User: The target is acyl carrier protein from Eubacteriales: MTIENIKKILADQLYIDINDISEDSDIIDDLGADSLDIAELIMSVEEEYGIIVTDERLMGIRTIGQLTDLLNETV

The starting antibody, numbered sequentially along each chain, is: VH: EVQLQESGPSLVKPSQTLSLTCSVTGVRIGLLQLNWIRKFPGNKFEYMGYINQGGSTYYNPSLKSRISFTRDTSKNQFYLKLNSVTTEDTATYYCAIGDLHIWGAGTTVTVSS VL: DVVMTQSPVSLPVSLGDQASISCRSSQSLVDSKGRNHLHWFLQKPGQSPKLLIYKTRPGRSGVPDRFSGSGSGTDFTFKISRVEAEDLGVYFCFQNLHLPITFGGGTKLEIK

Structure prediction before any mutation:
């Protein structure tokens, strides 16, 4: 999965312009998401791509790039 | 759809401990800010605090050492304990998640002899 | 604690009118990125609070376009462009830039 796919999901969910999102964007501080938005983003990605990501692996993830890197780790 | 439901006693005697449960469906709680708020008569809300991912807590200084929060991610529930209650703790208690995006309907607790 | 002062306490309107509610804070609610941490919710009798405006923007999906928030710093306004019967209830502002989170005293919207 690509960073552009993650950006599109997040832009649709937060009602923001995808062109305002970069891989270094802090999902909370830069994009204005709260913890619920992040949890729902993760659920959407898990459903769309058929994967499961544990809460522990997601701790400390703040940026789109970090999330994308985590999601692309091999099974 | 995400839903929250508070549960616990409706009547508690002074000096006892109030224990409340928030049950969450539609989203897993492990990554969420998990909040407790209460509403006094007269439309006065008071933020009680949160428990976050990793179990970090914030408690309103007005409640000091009387309050504690815990969670059970396997049951998708989080909990409030308020020690040594008085009639001034009579309120409707709410749980909420995130930046107070979604709330439960609240549970009314009366502290009376 | 940040004091939130909300006015009016009661706001009688006719259906189709514009409604306007003020919220003022004792401290600035602007963060270092220029965002205002001022939010609005509605509570109808017997129902869960519903967040309408988050950081002066519409909250989650399902919030009608007739609801809007504006303002900056310490002075904020919530507006309903055309009041409908389903809009009746008590409106509250709150801030979460400074802990503890603090709330306005509420404005009851009612039909005159």
């Amino acid at each position: 999965m690509t960073i552009e796919n993650i950006k599109k999901i997040l832009a649709d969910q937060l009602y923001i312009d995808i062109n305002d999102i970069s891989e270094d964007s802090d999902i909370i501080d830069d994009l204005g998401a709260d913890s619920l938005d992040i949890a729902e983003l993760i659920m959407s990605v898990e459903e769309e791509y058929g994967i499961i990501v544990t809460d522990e692996r997601l701790m400390g993830i703040r940026t789109i790039g970090q999330l994308t890197d985590l999601l692309n780790e091999t099974v | 759809e995400v839903q929250l439901q508070e549960s616990g006693p409706s009547l508690v005697k002074p000096s006892q401990t109030l224990s409340l449960t928030c049950s969450v469906t539609g989203v897993r709680i492990g990554l969420l800010q998990l909040n407790w708020i209460r509403k006094f008569p007269g439309n006065k809300f008071e933020y009680m605090g949160y428990i976050n991912q990793g179990g970090s807590t914030y408690y309103n200084p007005s409640l000091k050492s009387r309050i504690s929060f815990t969670r059970d991610t396997s049951k998708n529930q989080f909990y409030l304990k308020l020690n040594s209650v008085t009639t001034e703790d009579t309120a409707t208690y709410y749980c909420a998640i995130g930046d107070l995006h979604i709330w439960g309907a609240g549970t009314t607790v009366t502290v009376s002899s | 604690d940040v004091v939130m002062t909300q006015s009016p306490v009661s706001l009688p309107v006719s259906l189709g009118d514009q409604a306007s509610i003020s919220c003022r804070s004792s401290q600035s609610l602007v963060d270092s990125k220029g965002r205002n941490h001022l939010h609005w919710f509605l509570q109808k009798p017997g129902q869960s609070p519903k967040l309408l405006i988050y950081k002066t923007r519409p909250g989650r999906s399902g919030v009608p376009d007739r609801f809007s928030g504006s303002g900056s710093g310490t002075d904020f306004t919530f507006k309903i462009s055309r009041v409908e019967a389903e809009d009746l209830g008590v409106y509250f502002c709150f801030q979460n830039l400074h802990l503890p989170i603090t709330f306005g005293g509420g404005t009851k919207l009612e039909i005159k």

Reply: All structures and binding effects here are evaluated by computation, not measured.

User: Heavy-chain His101 hydrogen-bonds to target Asp34 and touches Leu36, while light-chain Arg35 bonds to the target backbone at Asp29 and Asp30. Is mutating histidine 101 to arginine and arginine 35 to lysine a downgrade?

Reply: No, a predicted upgrade, and this mutant becomes the reference. The pose shifts, with Arg101 forming salt bridges to target Asp34 and Asp37, and Lys35 resting against Asp29. Arginine's charge plausibly suits this acidic patch, though neither mutation is isolated.

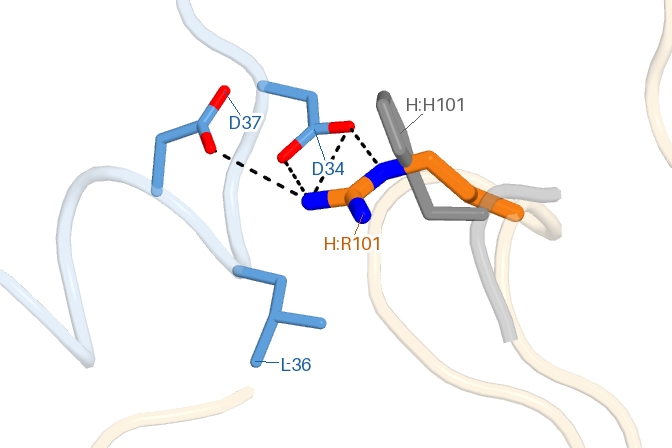
Heavy-chain histidine 101 to arginine beside target Asp34, Leu36 and Asp37, with the old side chain gray, the new orange and the target blue. Dashes in these pictures mark polar contacts in a single prediction; the discussion ignores those that don't recur across predictions.

User: Heavy-chain Asn52 touches target Met59, and light-chain Arg60 binds Gly32 and Asp37. Would asparagine 52 to valine with arginine 60 to lysine help or hurt?

Reply: Neither, really, by prediction, so the reference stays. Both positions lose contact, but the pose shifts and heavy-chain Arg28 gains a salt bridge to target Asp55, perhaps compensating.

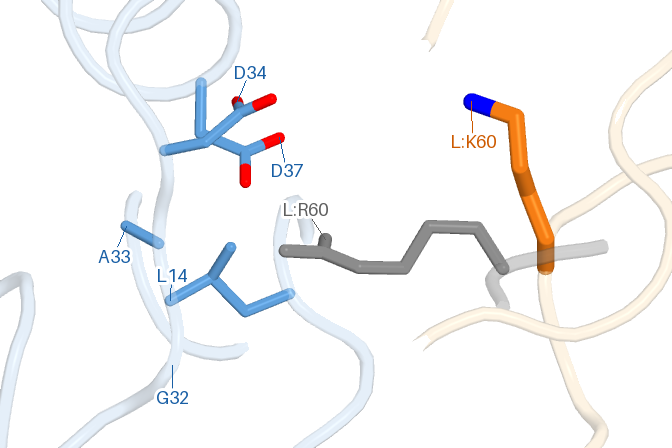
Light-chain arginine 60 to lysine, with target Gly32, Asp34 and Asp37.

User: Heavy-chain Gly54 grazes target Met59. How's binding affected by glycine 54 to asparagine?

Reply: Positively, in the model, making this the reference. Asn54 lies against target Met59 and hydrogen-bonds to Glu56, probably supplying a polar grip that glycine cannot. Light-chain Tyr54 and Arg57 also reach target Ile28.

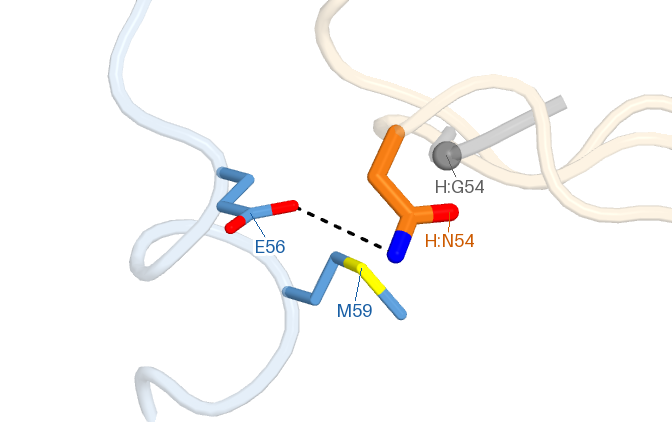
Heavy-chain glycine 54 to asparagine, with target Glu56 and Met59.

User: Light-chain Leu38 and Ile101 make no lasting target contact. Is leucine 38 to valine with isoleucine 101 to glycine a step down?

Reply: No, a predicted step up, and both carry forward. Neither new residue touches the target, so the effect seems indirect. The smaller residues may let neighboring loops settle, as light-chain Arg57 gains a bond to the backbone of target Gly32.

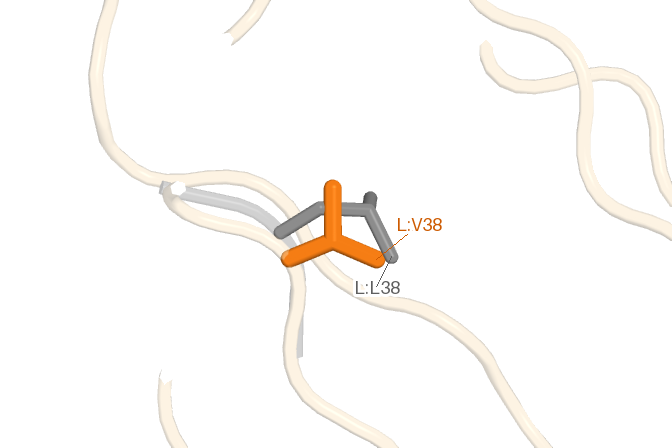
Light-chain leucine 38 to valine, with no target residue close enough to draw.

User: Heavy-chain Ser56 and light-chain His98 also lack steady contacts. Would serine 56 to aspartate with histidine 98 to lysine help or hurt?

Reply: Hurt badly, the model predicts. Neither reaches the target, yet hydrophobic contacts with target Ala39, Met43 and Met59 are lost elsewhere. Added negative charge may suit this acidic protein poorly, but direct contacts offer no explanation.

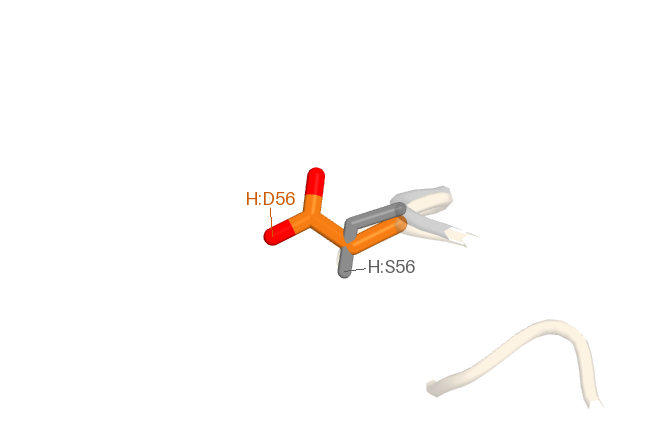
Heavy-chain serine 56 to aspartate, with the old binder laid onto the new pose and no target residue nearby.

User: Heavy-chain Asp99 sits against target Asp34 and hydrogen-bonds to Ser35, while light-chain Lys55 pairs with target Asp29. What do aspartate 99 to histidine and lysine 55 to tyrosine do to binding?

Reply: They weaken predicted binding greatly. His99 bonds only to the backbone of target Ser35, and Tyr55 merely brushes Asp29. Losing hydrogen bonds and a salt bridge probably outweighs any relief from like-charge repulsion.

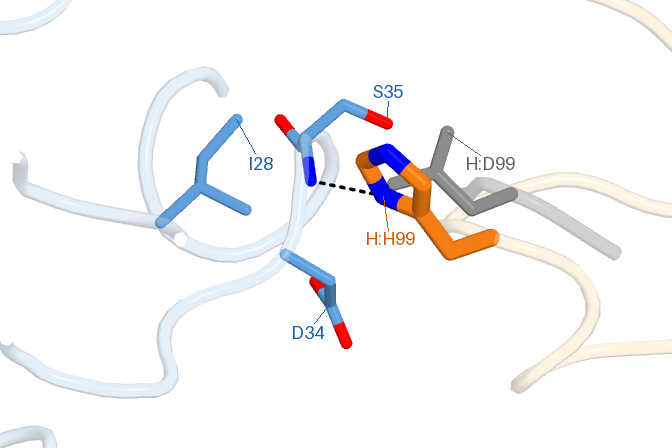
Heavy-chain aspartate 99 to histidine, with target Ile28, Asp34 and Ser35.

User: Heavy-chain Arg28 forms a salt bridge with target Glu46 and bonds to the Val53 backbone. Should arginine 28 to serine count as a downgrade?

Reply: Yes, a large predicted downgrade. Ser28 loses both interactions and only skims target Met43. This site appears to need arginine's reach and charge.

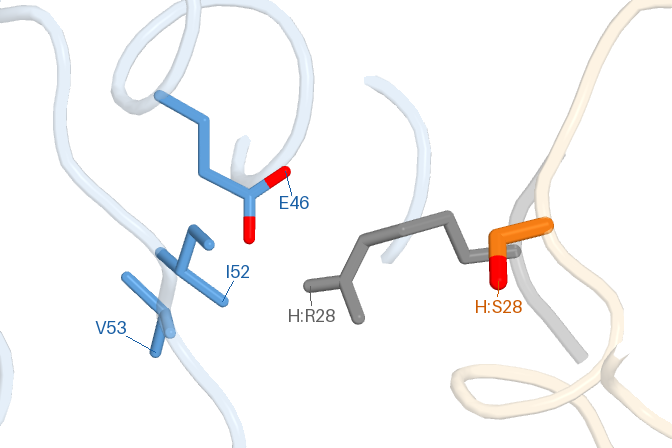
Heavy-chain arginine 28 to serine, with target Glu46, Ile52 and Val53.

User: Heavy-chain Arg101 pairs with target Asp34 and Asp37, and light-chain Arg57 bonds to the target backbone at Ile28, Gly32 and Ala33. Would arginine 101 to valine with arginine 57 to lysine help or hurt?

Reply: Hurt severely, by prediction. The pose shifts, Val101 retains only target Leu36, and Lys57 disengages. Valine cannot form salt bridges and lysine has fewer hydrogen-bond donors, so either could be responsible.

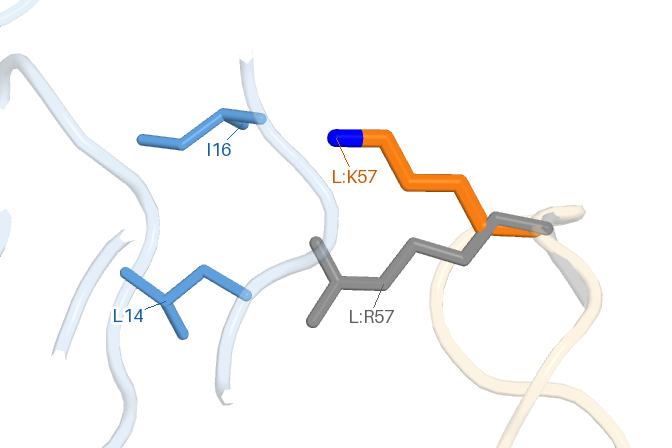
Light-chain arginine 57 to lysine, with target Leu14 and Ile16 and the old binder laid onto the new pose.

User: Light-chain His98 has no stable target contact. How's binding affected by histidine 98 to lysine alone?

Reply: It isn't, really, in the model, and the reference stands. Lys98 makes no contact either. That points to heavy-chain Asp56, alone or in combination, as the earlier pair's problem.

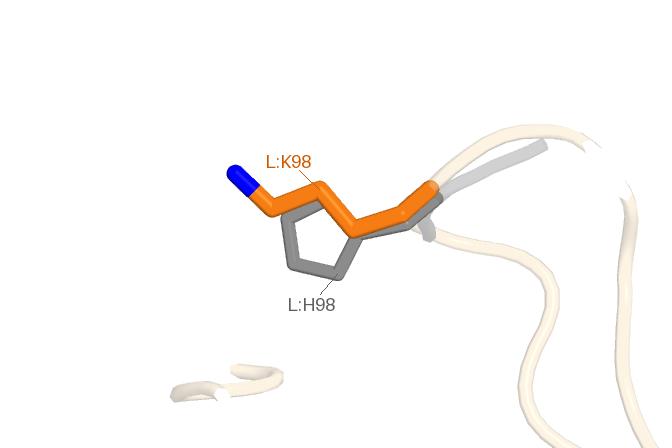
Light-chain histidine 98 to lysine, with no target residue close enough to draw.

User: Heavy-chain Asn52 touches target Met59, while heavy-chain Ile97 has no steady partner. Is asparagine 52 to arginine with isoleucine 97 to valine a downgrade?

Reply: Yes, a predicted downgrade. Arg52 leaves target Met59, Val97 grazes Leu36, and heavy-chain Val27 loses target Leu36. Since the Val52 mutant loses Met59 without a net penalty, arginine's bulk or disturbed packing around Leu36 seems a likelier cause.

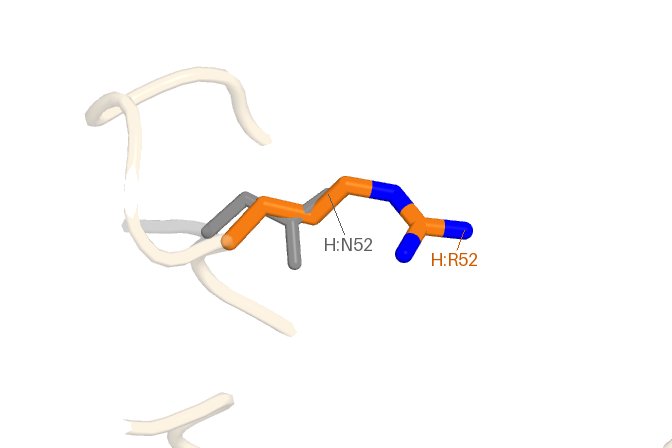
Heavy-chain asparagine 52 to arginine, with the old binder laid onto the new pose and no target residue nearby.

User: Heavy-chain Asn54 touches target Glu56 and Met59, and light-chain Arg57 holds the target backbone around Gly32. Would asparagine 54 to aspartate with arginine 57 to glycine help or hurt?

Reply: Hurt, the model suggests. Asp54 keeps both contacts but puts negative charge beside target Glu56, while Gly57 loses the backbone bonds. Both plausibly contribute.

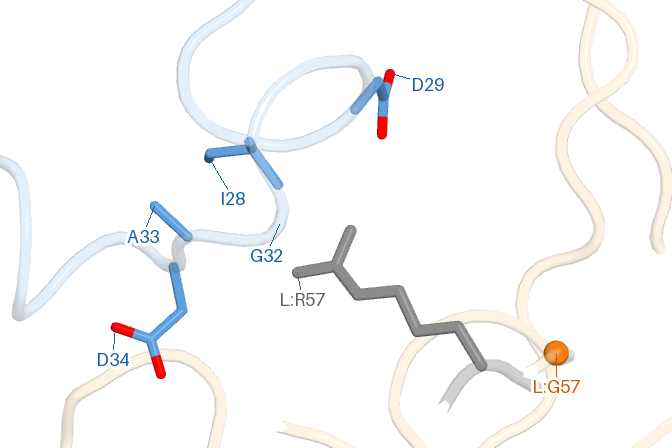
Light-chain arginine 57 to glycine, with target Ile28, Gly32 and Ala33.

User: Heavy-chain Leu32 rests on target Leu36 and Ala39, and heavy-chain Gly98 lightly touches the target from Asp34 to Leu36. How does binding respond to leucine 32 to valine with glycine 98 to arginine?

Reply: Very negatively, by prediction. The model cannot place this mutant reliably, so its contacts are unknown. Arginine may crowd a tight spot, or valine may underfill the hydrophobic patch.

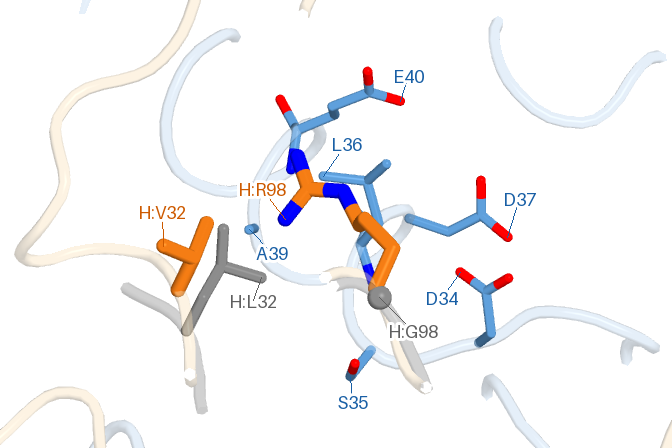
Heavy-chain glycine 98 to arginine and leucine 32 to valine, laid onto the reference pose beside target Asp34, Ser35, Leu36 and Ala39.

User: Heavy-chain Arg28 binds target Glu46 and Val53, and heavy-chain Gln53 touches target Met59. Is arginine 28 to tryptophan with glutamine 53 to methionine a step down?

Reply: Yes, a steep predicted drop. Trp28 lies against target Thr54, while Met53 touches Leu58 and Met59. As with serine, losing arginine's polar bonds is the likely cost, and added hydrophobic bulk does not repay it.

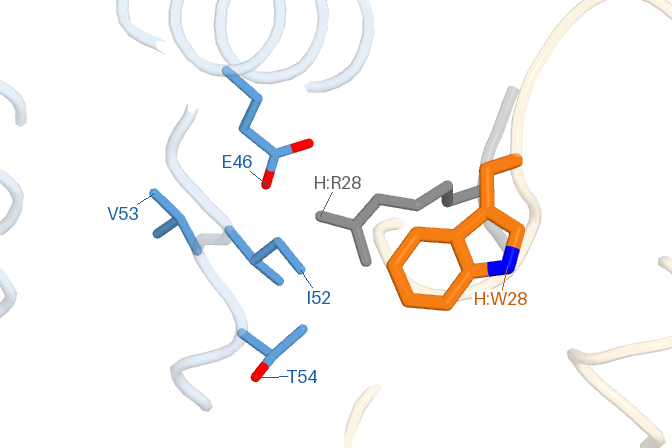
Heavy-chain arginine 28 to tryptophan, with target Glu46, Val53 and Thr54.

User: Heavy-chain Leu31 nestles against target Ala39, Ile42 and Met43, and heavy-chain Asp99 grips target Ser35. Would leucine 31 to phenylalanine with aspartate 99 to glutamate help or hurt?

Reply: Hurt greatly, the model predicts. Phe31 trades target Met43 for Leu58, and Glu99 keeps its side-chain bonds to Ser35 but loses the one from its backbone. Either larger residue may spoil a close fit.

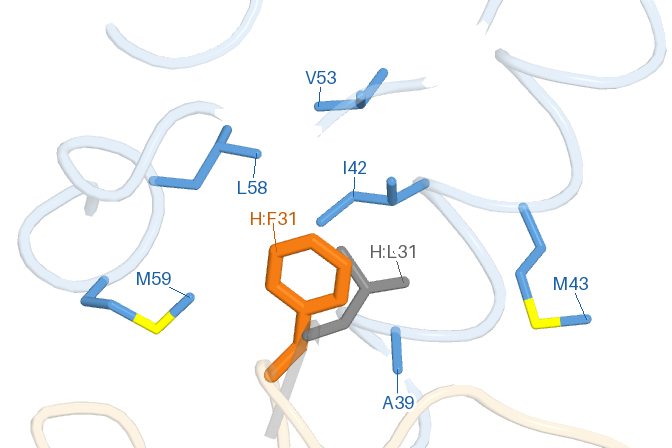
Heavy-chain leucine 31 to phenylalanine, with target Ala39, Ile42, Met43 and Leu58.

User: Heavy-chain Asp99 bonds to target Ser35, and light-chain Tyr54 lies against target Ile28 and Asp34. How's binding affected by aspartate 99 to glutamine with tyrosine 54 to tryptophan?

Reply: Very negatively, in the model. Gln99 touches target Ile28 and Asp34 but bonds only to Ser35's backbone, and Trp54 loses contact. Aspartate's short reach may fit best, though every replacement comes with another mutation.

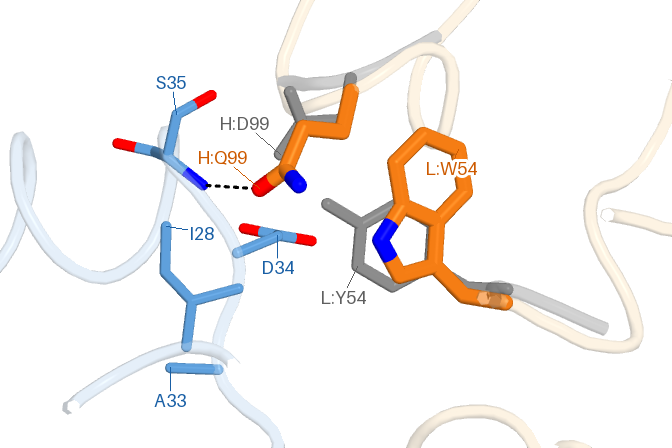
Heavy-chain aspartate 99 to glutamine and light-chain tyrosine 54 to tryptophan, with target Ile28, Asp34 and Ser35.

User: Which design is best overall?

Reply: The reference carrying heavy-chain Asn54 and Arg101 with light-chain Lys35, Val38 and Gly101. It has a confidently modelled interface and is predicted to bind far better than the start: VH: EVQLQESGPSLVKPSQTLSLTCSVTGVRIGLLQLNWIRKFPGNKFEYMGYINQNGSTYYNPSLKSRISFTRDTSKNQFYLKLNSVTTEDTATYYCAIGDLRIWGAGTTVTVSS VL: DVVMTQSPVSLPVSLGDQASISCRSSQSLVDSKGKNHVHWFLQKPGQSPKLLIYKTRPGRSGVPDRFSGSGSGTDFTFKISRVEAEDLGVYFCFQNLHLPGTFGGGTKLEIK

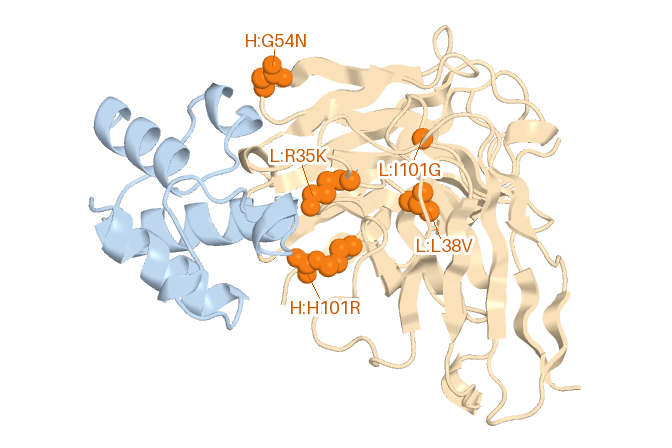
The final complex, with the target pale blue, the binder pale orange and the mutated side chains as orange spheres.

User: What does this target want from a binder?

Reply: The predictions favor positive charges around a snug hydrophobic center. Heavy-chain Arg28 meets target Glu46, heavy-chain Arg101 meets target Asp34 and Asp37, and light-chain Lys55 meets target Asp29. Heavy-chain Leu31 and Leu32 cover target Leu36, Ala39, Ile42 and Met43.

They also favor well-placed hydrogen bonds, from light-chain Arg57 to the target backbone around Gly32, heavy-chain Asp99 to target Ser35, and neutral heavy-chain Asn54 beside target Glu56.

They clearly disfavor shortening heavy-chain Arg28. On the weaker evidence of paired mutations, they also disfavor replacing light-chain Arg57, adding acids at heavy-chain 54 or 56, and enlarging heavy-chain 31, 98 or 99.